# Designing a minibinder against a HicB-like antitoxin

The target was the HicB-like antitoxin of toxin-antitoxin system domain-containing protein from Bacillota.

Target sequence: MKTLSDYMKMNYRMEIVEDAEEGGFVVSFPELSGCLTCGDTKEKAIVNAIDAKRAWFEAALEAGMEINIPGAPSKDI

Starting minibinder sequence: NVEDFKLAYVRLKVAYRAFRKELEEEDLKDAKRFLRMFIRYGRKALLEVLPDEEDVFDEMIEAGKEEDWDEAIALMKRLIRRFLRAQ

In silico complex, binder last:
Amino acid sequence: MKTLSDYMKMNYRMEIVEDAEEGGFVVSFPELSGCLTCGDTKEKAIVNAIDAKRAWFEAALEAGMEINIPGAPSKDI
Amino acid sequence: NVEDFKLAYVRLKVAYRAFRKELEEEDLKDAKRFLRMFIRYGRKALLEVLPDEEDVFDEMIEAGKEEDWDEAIALMKRLIRRFLRAQ
Repeated sequence: MKTLSDYMKMNYRMEIVEDAEEGGFVVSFPELSGCLTCGDTKEKAIVNAIDAKRAWFEAALEAGMEINIPGAPSKDI
Repeated sequence: NVEDFKLAYVRLKVAYRAFRKELEEEDLKDAKRFLRMFIRYGRKALLEVLPDEEDVFDEMIEAGKEEDWDEAIALMKRLIRRFLRAQ
């Protein structure tokens, strides 16, 4: 069984995109459904993304939601 | 379905925690940005899972405009609890 600390050490892909409607930047982790945040600068958005990833794992573990392993299929063998 | 409720809960919790952090740091610009993000994801999730709560988002928008943060927090918590209990 994996803990919050275990997941925080894994390398999930991060995407950064300019937000034409709100301004600033949106950072997302496409392998973690719904894990995204924003900020006025790339630096702020990346810092916020680390906090968002932590909050995402905490909420997912609390809810019993499946958490993908980066780059690996989510299967029982 | 149960996975849709779990995803809605997770999305709303992430946005709520970001909102609270920026509010505590007195960064009202970013607090308002995360409130808008919460509303956006809440409306999408509600249409898919719990369609009867549309009025709550209008109340959140108004609370944000008036900077009534106690009301915004109460409304956000109410919606999060709905999705948690639906699991």

Every structure and outcome described here came from computer prediction rather than laboratory measurement.

## 1. K6W + Y41I

Binder K6, in helix 1, lay against target A63, G64 and M65 and hydrogen-bonded to the G64 backbone. Y41, in helix 2, grazed target L36. The two replacements were predicted to weaken binding greatly.

W6 still touched target A63 and M65 but lost the hydrogen bond, and I41 made no lasting contact. Binder V10 also lost target A60 and M65. The bulky indole may have disturbed the packing, although Y41I could share the blame.

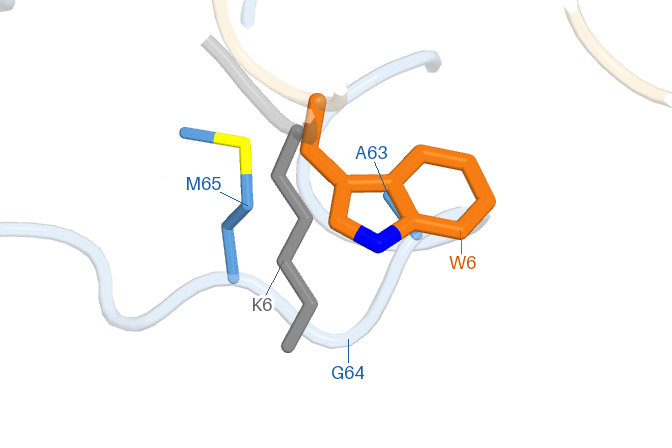
K6W is shown with target A63, G64 and M65, with the old side chain gray, the new one orange and target residues blue. Each close-up shows one of several predicted models, with close polar atoms joined by dashes; some don't hold up in repeat predictions, and the text doesn't count them.

## 2. K6S + K21Y

Binder K6 contacted the target's A63–M65 stretch, while K21, farther along helix 1, formed a salt bridge with target D51. By the model, this design was far less likely to bind.

The model could not place it reliably on the target. Serine lacks lysine's reach and tyrosine its charge, so either replacement might have removed an attachment point.

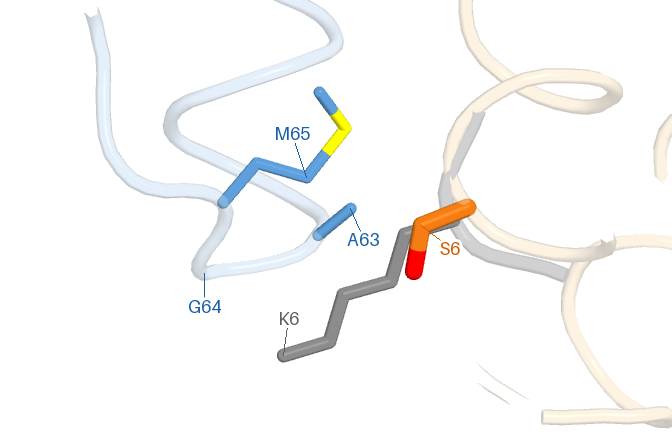
K6S is shown with target A63, G64 and M65.

## 3. R33K + Q87R

Binder R33, in helix 2, touched target C38, paired with D40 and hydrogen-bonded to the G23 backbone. The binder's terminal Q87 brushed target A63. Predicted affinity was essentially unchanged.

K33 kept target C38 and paired with target E22 instead, while R87 found no stable partner. A long, positive side chain apparently sufficed between these acidic residues.

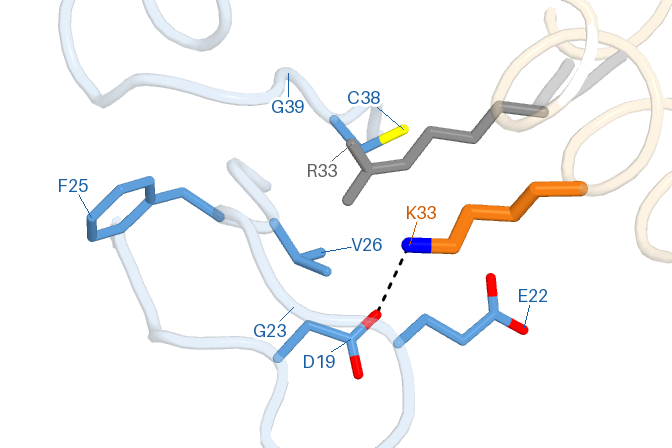
R33K is shown with target residues including E22, G23 and C38.

## 4. M37W + Q87I

Binder M37, in helix 2, made only glancing contact with target L36, as Q87 did with target A63. This design ranked higher and became the parent sequence.

W37 lay across target L36, T37 and C38, and I87 rested on target A63. Tryptophan's broad ring probably covered strand surface that methionine had left exposed, but the two replacements were not tested separately.

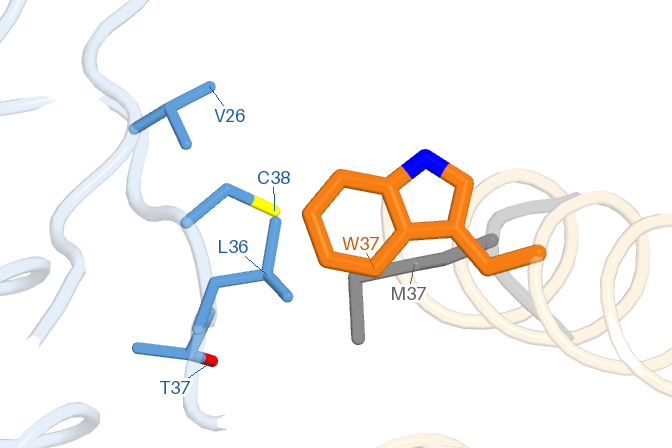
M37W is shown with target V26, L36, T37 and C38.

## 5. V14F + R17L

In helix 1, binder V14 sat against target A55 and W56, while R17 touched target A55 and formed a salt bridge with E58. Predicted affinity fell sharply.

F14 reached target L36, T37, A52 and A55 but lost W56, and L17 only skimmed A55. Phenylalanine may have been too large for valine's site, and leucine could not supply the salt bridge. Either could explain the decline.

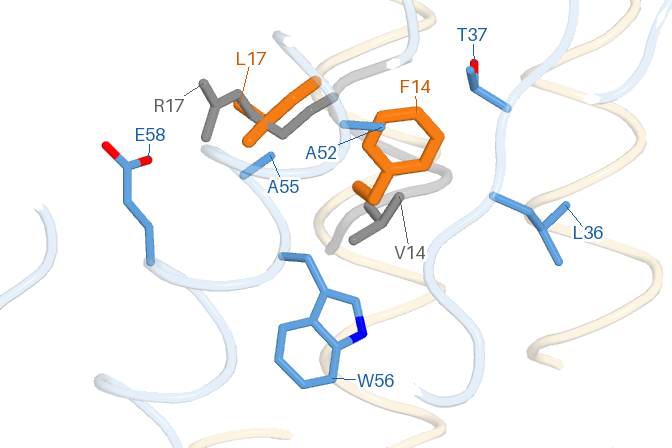
V14F + R17L is shown with target residues including A52, A55, W56 and E58.

## 6. K21R + F34N

Binder K21 lay against target D51 and paired with its charge. F34, in helix 2, covered target T37 and C38. The design ranked about level with the parent sequence, which was retained.

R21 kept the salt bridge and added a hydrogen bond to target N48, whereas N34 made little contact. Either the aromatic ring was dispensable or arginine compensated for its loss.

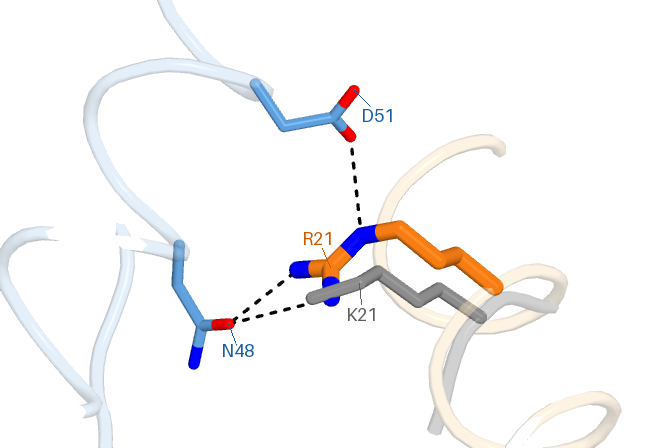
K21R is shown with target N48 and D51.

## 7. D30L + W37F

Binder D30, in helix 2, sat near the like charge of target D40, and W37 spanned target L36–C38. These replacements were predicted to leave binding much as it was and were not kept.

L30 nestled against target G39 and K44, while F37 touched only C38. Relief of charge repulsion may have offset the smaller ring's reduced coverage.

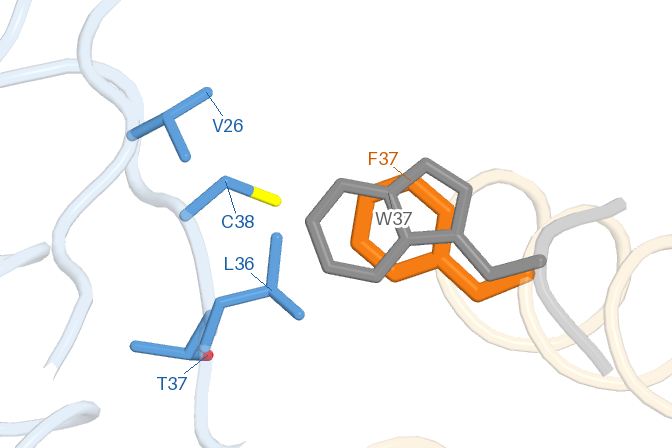
W37F is shown with target V26, L36, T37 and C38.

## 8. F57L + L84F

Neither binder F57, in helix 3, nor L84, in helix 4, had a persistent target contact. The replacements were predicted to strengthen binding, and this design became the parent sequence.

F84 reached target E62 and A63, while L57 stayed out of the interface. The added contact might have helped, but so might altered packing among the binder's own helices.

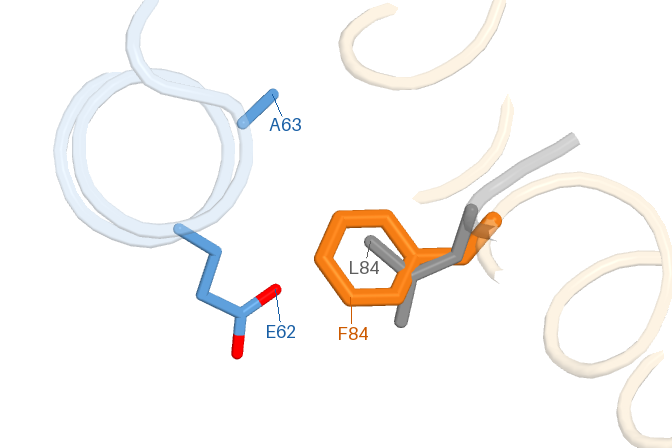
L84F is shown with target E62 and A63.

## 9. Y9F + K21R

Binder Y9, in helix 1, lay on target A59, E62 and A63 and hydrogen-bonded to E62. K21 paired with target D51. By the model, the design was about as likely to bind as the parent sequence.

F9 preserved the packing without the hydrogen bond, suggesting that the hydroxyl contributed little. R21 kept the salt bridge and reached target N48, but binder E22 lost its own hydrogen bond to that residue.

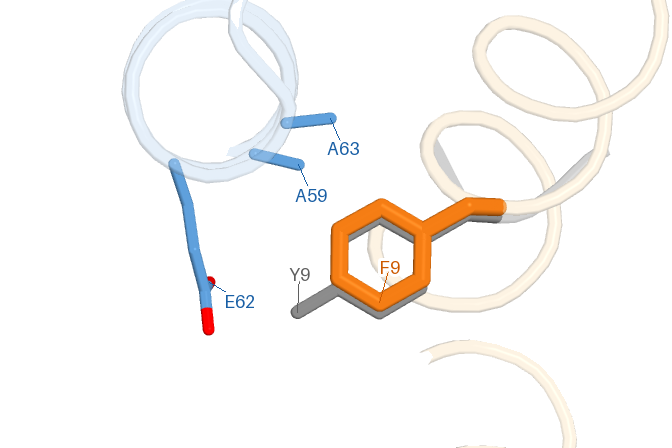
Y9F is shown with target A59, E62 and A63.

## 10. R11K + K21R

Binder R11, in helix 1, touched target G34, and K21 paired with target D51. Predicted affinity held steady.

K11 maintained the G34 contact. R21 kept its salt bridge and hydrogen-bonded to target T37 and N48. Both replacements conserved charge, and the extra hydrogen bonds brought no evident advantage, perhaps because exposed polar groups bond equally well to water.

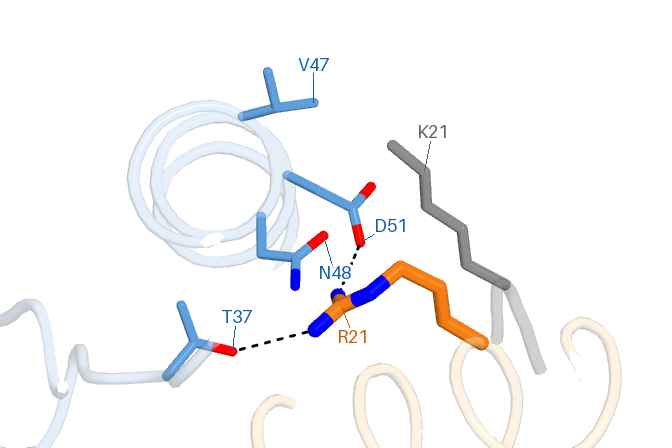
K21R is shown with target T37, V47, N48 and D51.

## 11. V14K + F34W

Binder V14 fitted against target A52, A55 and W56, and F34 against target T37 and C38. The design ranked far lower than the parent sequence.

No dependable binding arrangement emerged. Burying lysine's charge on a nonpolar patch would be costly, and design 5 had also fared poorly with a larger residue at position 14. Crowding by W34 remained another possibility.

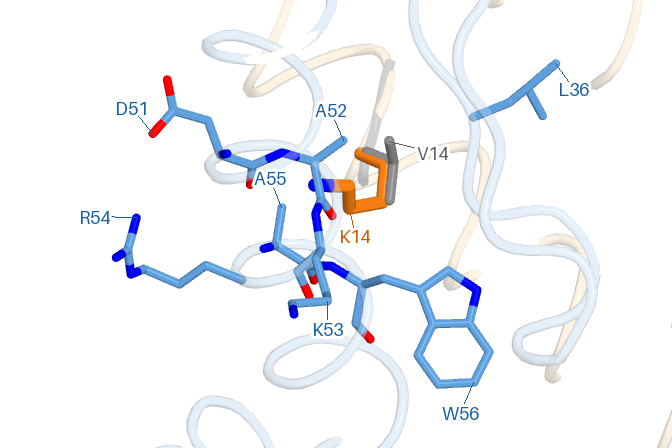
V14K, overlaid on the parent's pose, is shown with target residues including A52, A55 and W56.

## 12. F5L + Y9F

Binder F5, in helix 1, had no regular target partner, whereas Y9 touched target A59, E62 and A63. No appreciable change in binding was predicted.

L5 remained outside the interface, and F9 again kept the packing while giving up the hydrogen bond to target E62. As in design 9, that bond appeared optional.

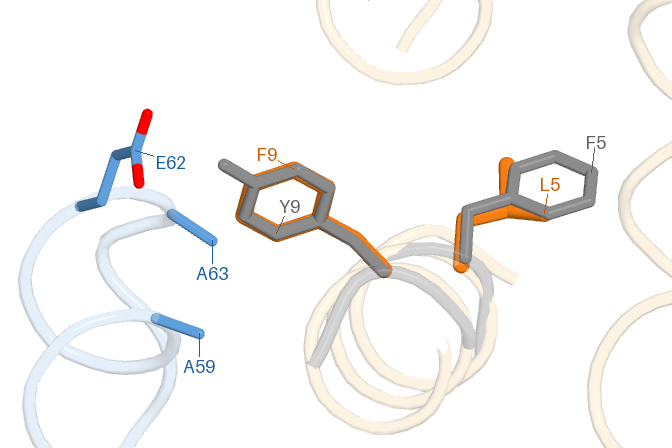
F5L + Y9F is shown with target A59, E62 and A63.

## 13. K6Q + L7F

Binder K6 lay along target A63–M65 and hydrogen-bonded to the G64 backbone, while neighboring L7 touched target S33 and M65. Predicted affinity fell.

F7 kept leucine's partners. Q6 still touched target M65 but lost G64, bonding to the A63 backbone instead. Together with designs 1 and 2, this suggested that lysine's length and charge suited the exposed carbonyls at the end of the target helix. In each case, however, a second replacement was present.

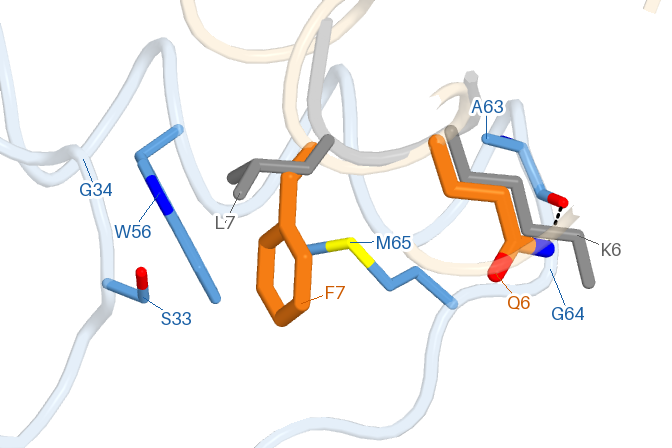
K6Q + L7F is shown with target residues including S33, A63, G64 and M65.

## 14. K21R + D30L

Binder K21 paired with target D51. D30 formed a salt bridge with target K44 but also lay near the negative target D40. By the model, this design was more likely to bind, and it became the parent sequence.

R21 rested against target D51 without a salt bridge. L30 packed against target G39 and K44, and binder E25 took over pairing with K44. Since earlier designs containing K21R had shown no gain, exchanging a repelled charge for nonpolar contact was the likelier cause. In design 7, W37F may have masked that benefit.

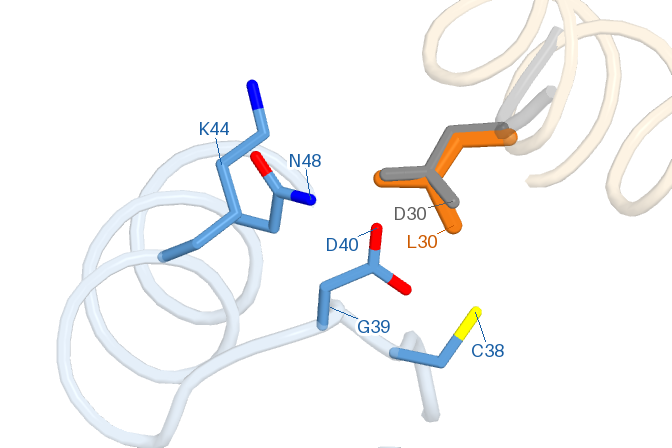
D30L is shown with target residues including G39, D40 and K44.

## 15. Y9L + F84G

Binder Y9 and F84 both touched target E62 and A63, with Y9 also reaching A59. The design ranked roughly the same as the parent sequence, which was retained.

Neither L9 nor G84 maintained a target contact. The contacts did not explain this tolerance, which cast doubt on the F84 contact as the source of the gain in design 8.

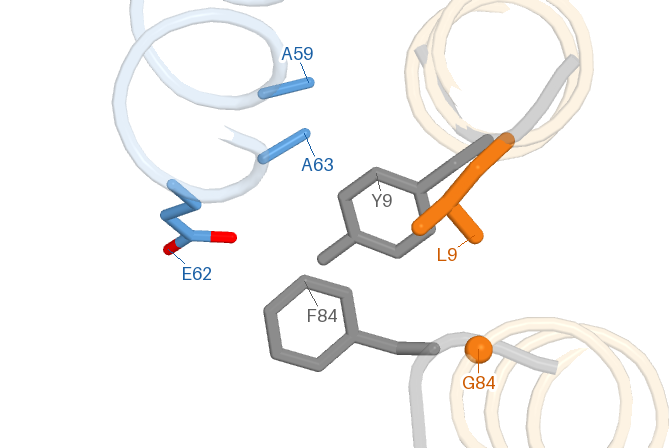
Y9L + F84G is shown with target A59, E62 and A63.

## 16. A18G + F34L

Binder A18, in helix 1, made no consistent target contact, while F34 lay on target T37 and C38. Predicted affinity hardly moved.

G18 likewise had no partner, and L34 kept only C38. Alongside design 6, this suggested that position 34 did not require an aromatic ring.

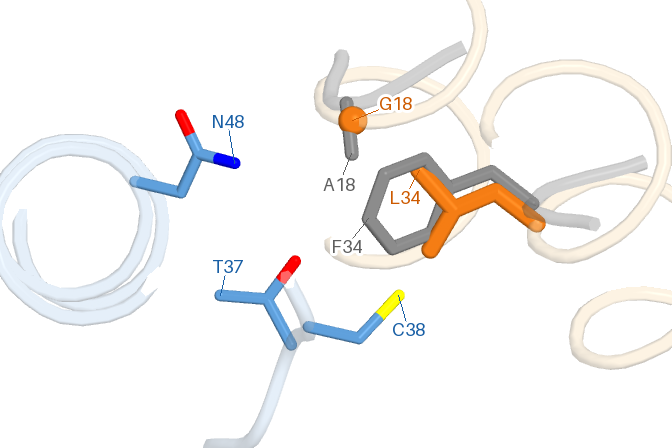
A18G + F34L is shown with target T37, C38 and N48.

## 17. R21K + M60L

Binder R21 rested on target D51, and M60, in helix 3, lay outside the interface. The replacements were predicted neither to strengthen nor to weaken binding noticeably and were not kept.

L60 gained no target contact. K21 paired with target D51 and hydrogen-bonded to N48, while binder R17 lost D51. Lysine and arginine thus seemed interchangeable at position 21, supporting D30L as the more useful replacement in design 14.

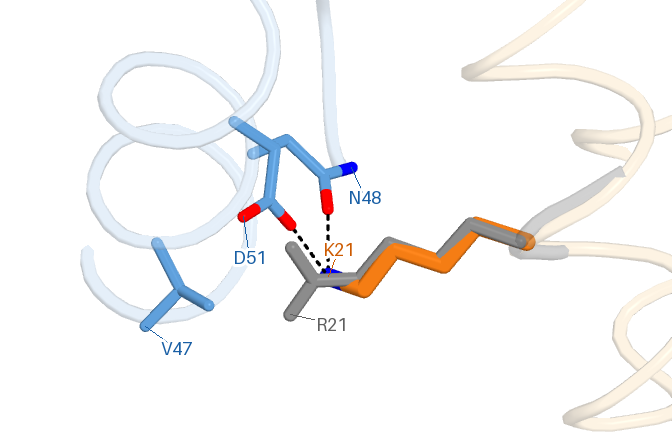
R21K is shown with target V47, N48 and D51.

## What the predictions favored

Design 14 was the best overall, carrying K21R + D30L + M37W + F57L + L84F + Q87I. It ranked far higher than the starting design, and its interface was modelled with confidence.

Final minibinder sequence: NVEDFKLAYVRLKVAYRAFRRELEEEDLKLAKRFLRWFIRYGRKALLEVLPDEEDVLDEMIEAGKEEDWDEAIALMKRLIRRFFRAI

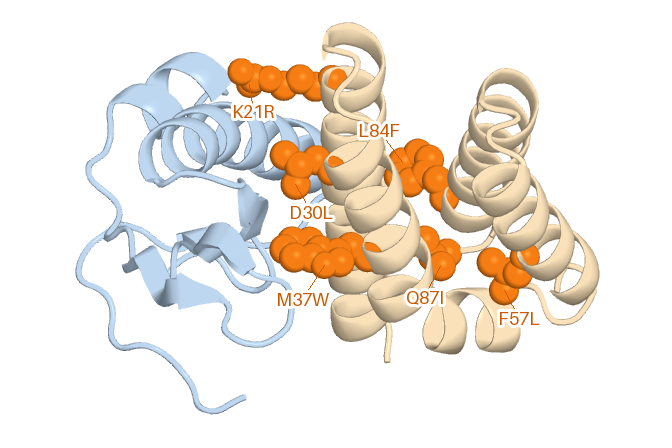
The whole final complex is shown with the target pale blue, the binder pale orange and side chains that differ from the start as orange spheres.

Along binder helix 1, the predictions favored lysine at position 6, beside the target G64 backbone, and compact nonpolar residues on the target helix. Binder V14 met target A52, A55 and W56, while V10, which was never varied, met W56, A59, A60 and M65. Positive side chains at binder positions 17 and 21 complemented target D51 and E58.

Along helix 2, they favored leucine at position 30 against target G39 and K44, a long positive residue at 33 near target E22, and tryptophan at 37 across target V26 and L36–C38. Binder positions 9, 34 and 84 tolerated smaller residues.

Because replacements came in pairs, individual contributions remained inferences. The predictions argued against replacing binder K6, placing bulk or charge at position 14, removing the positive charge at 17 or 21, and leaving an acidic side chain beside target D40.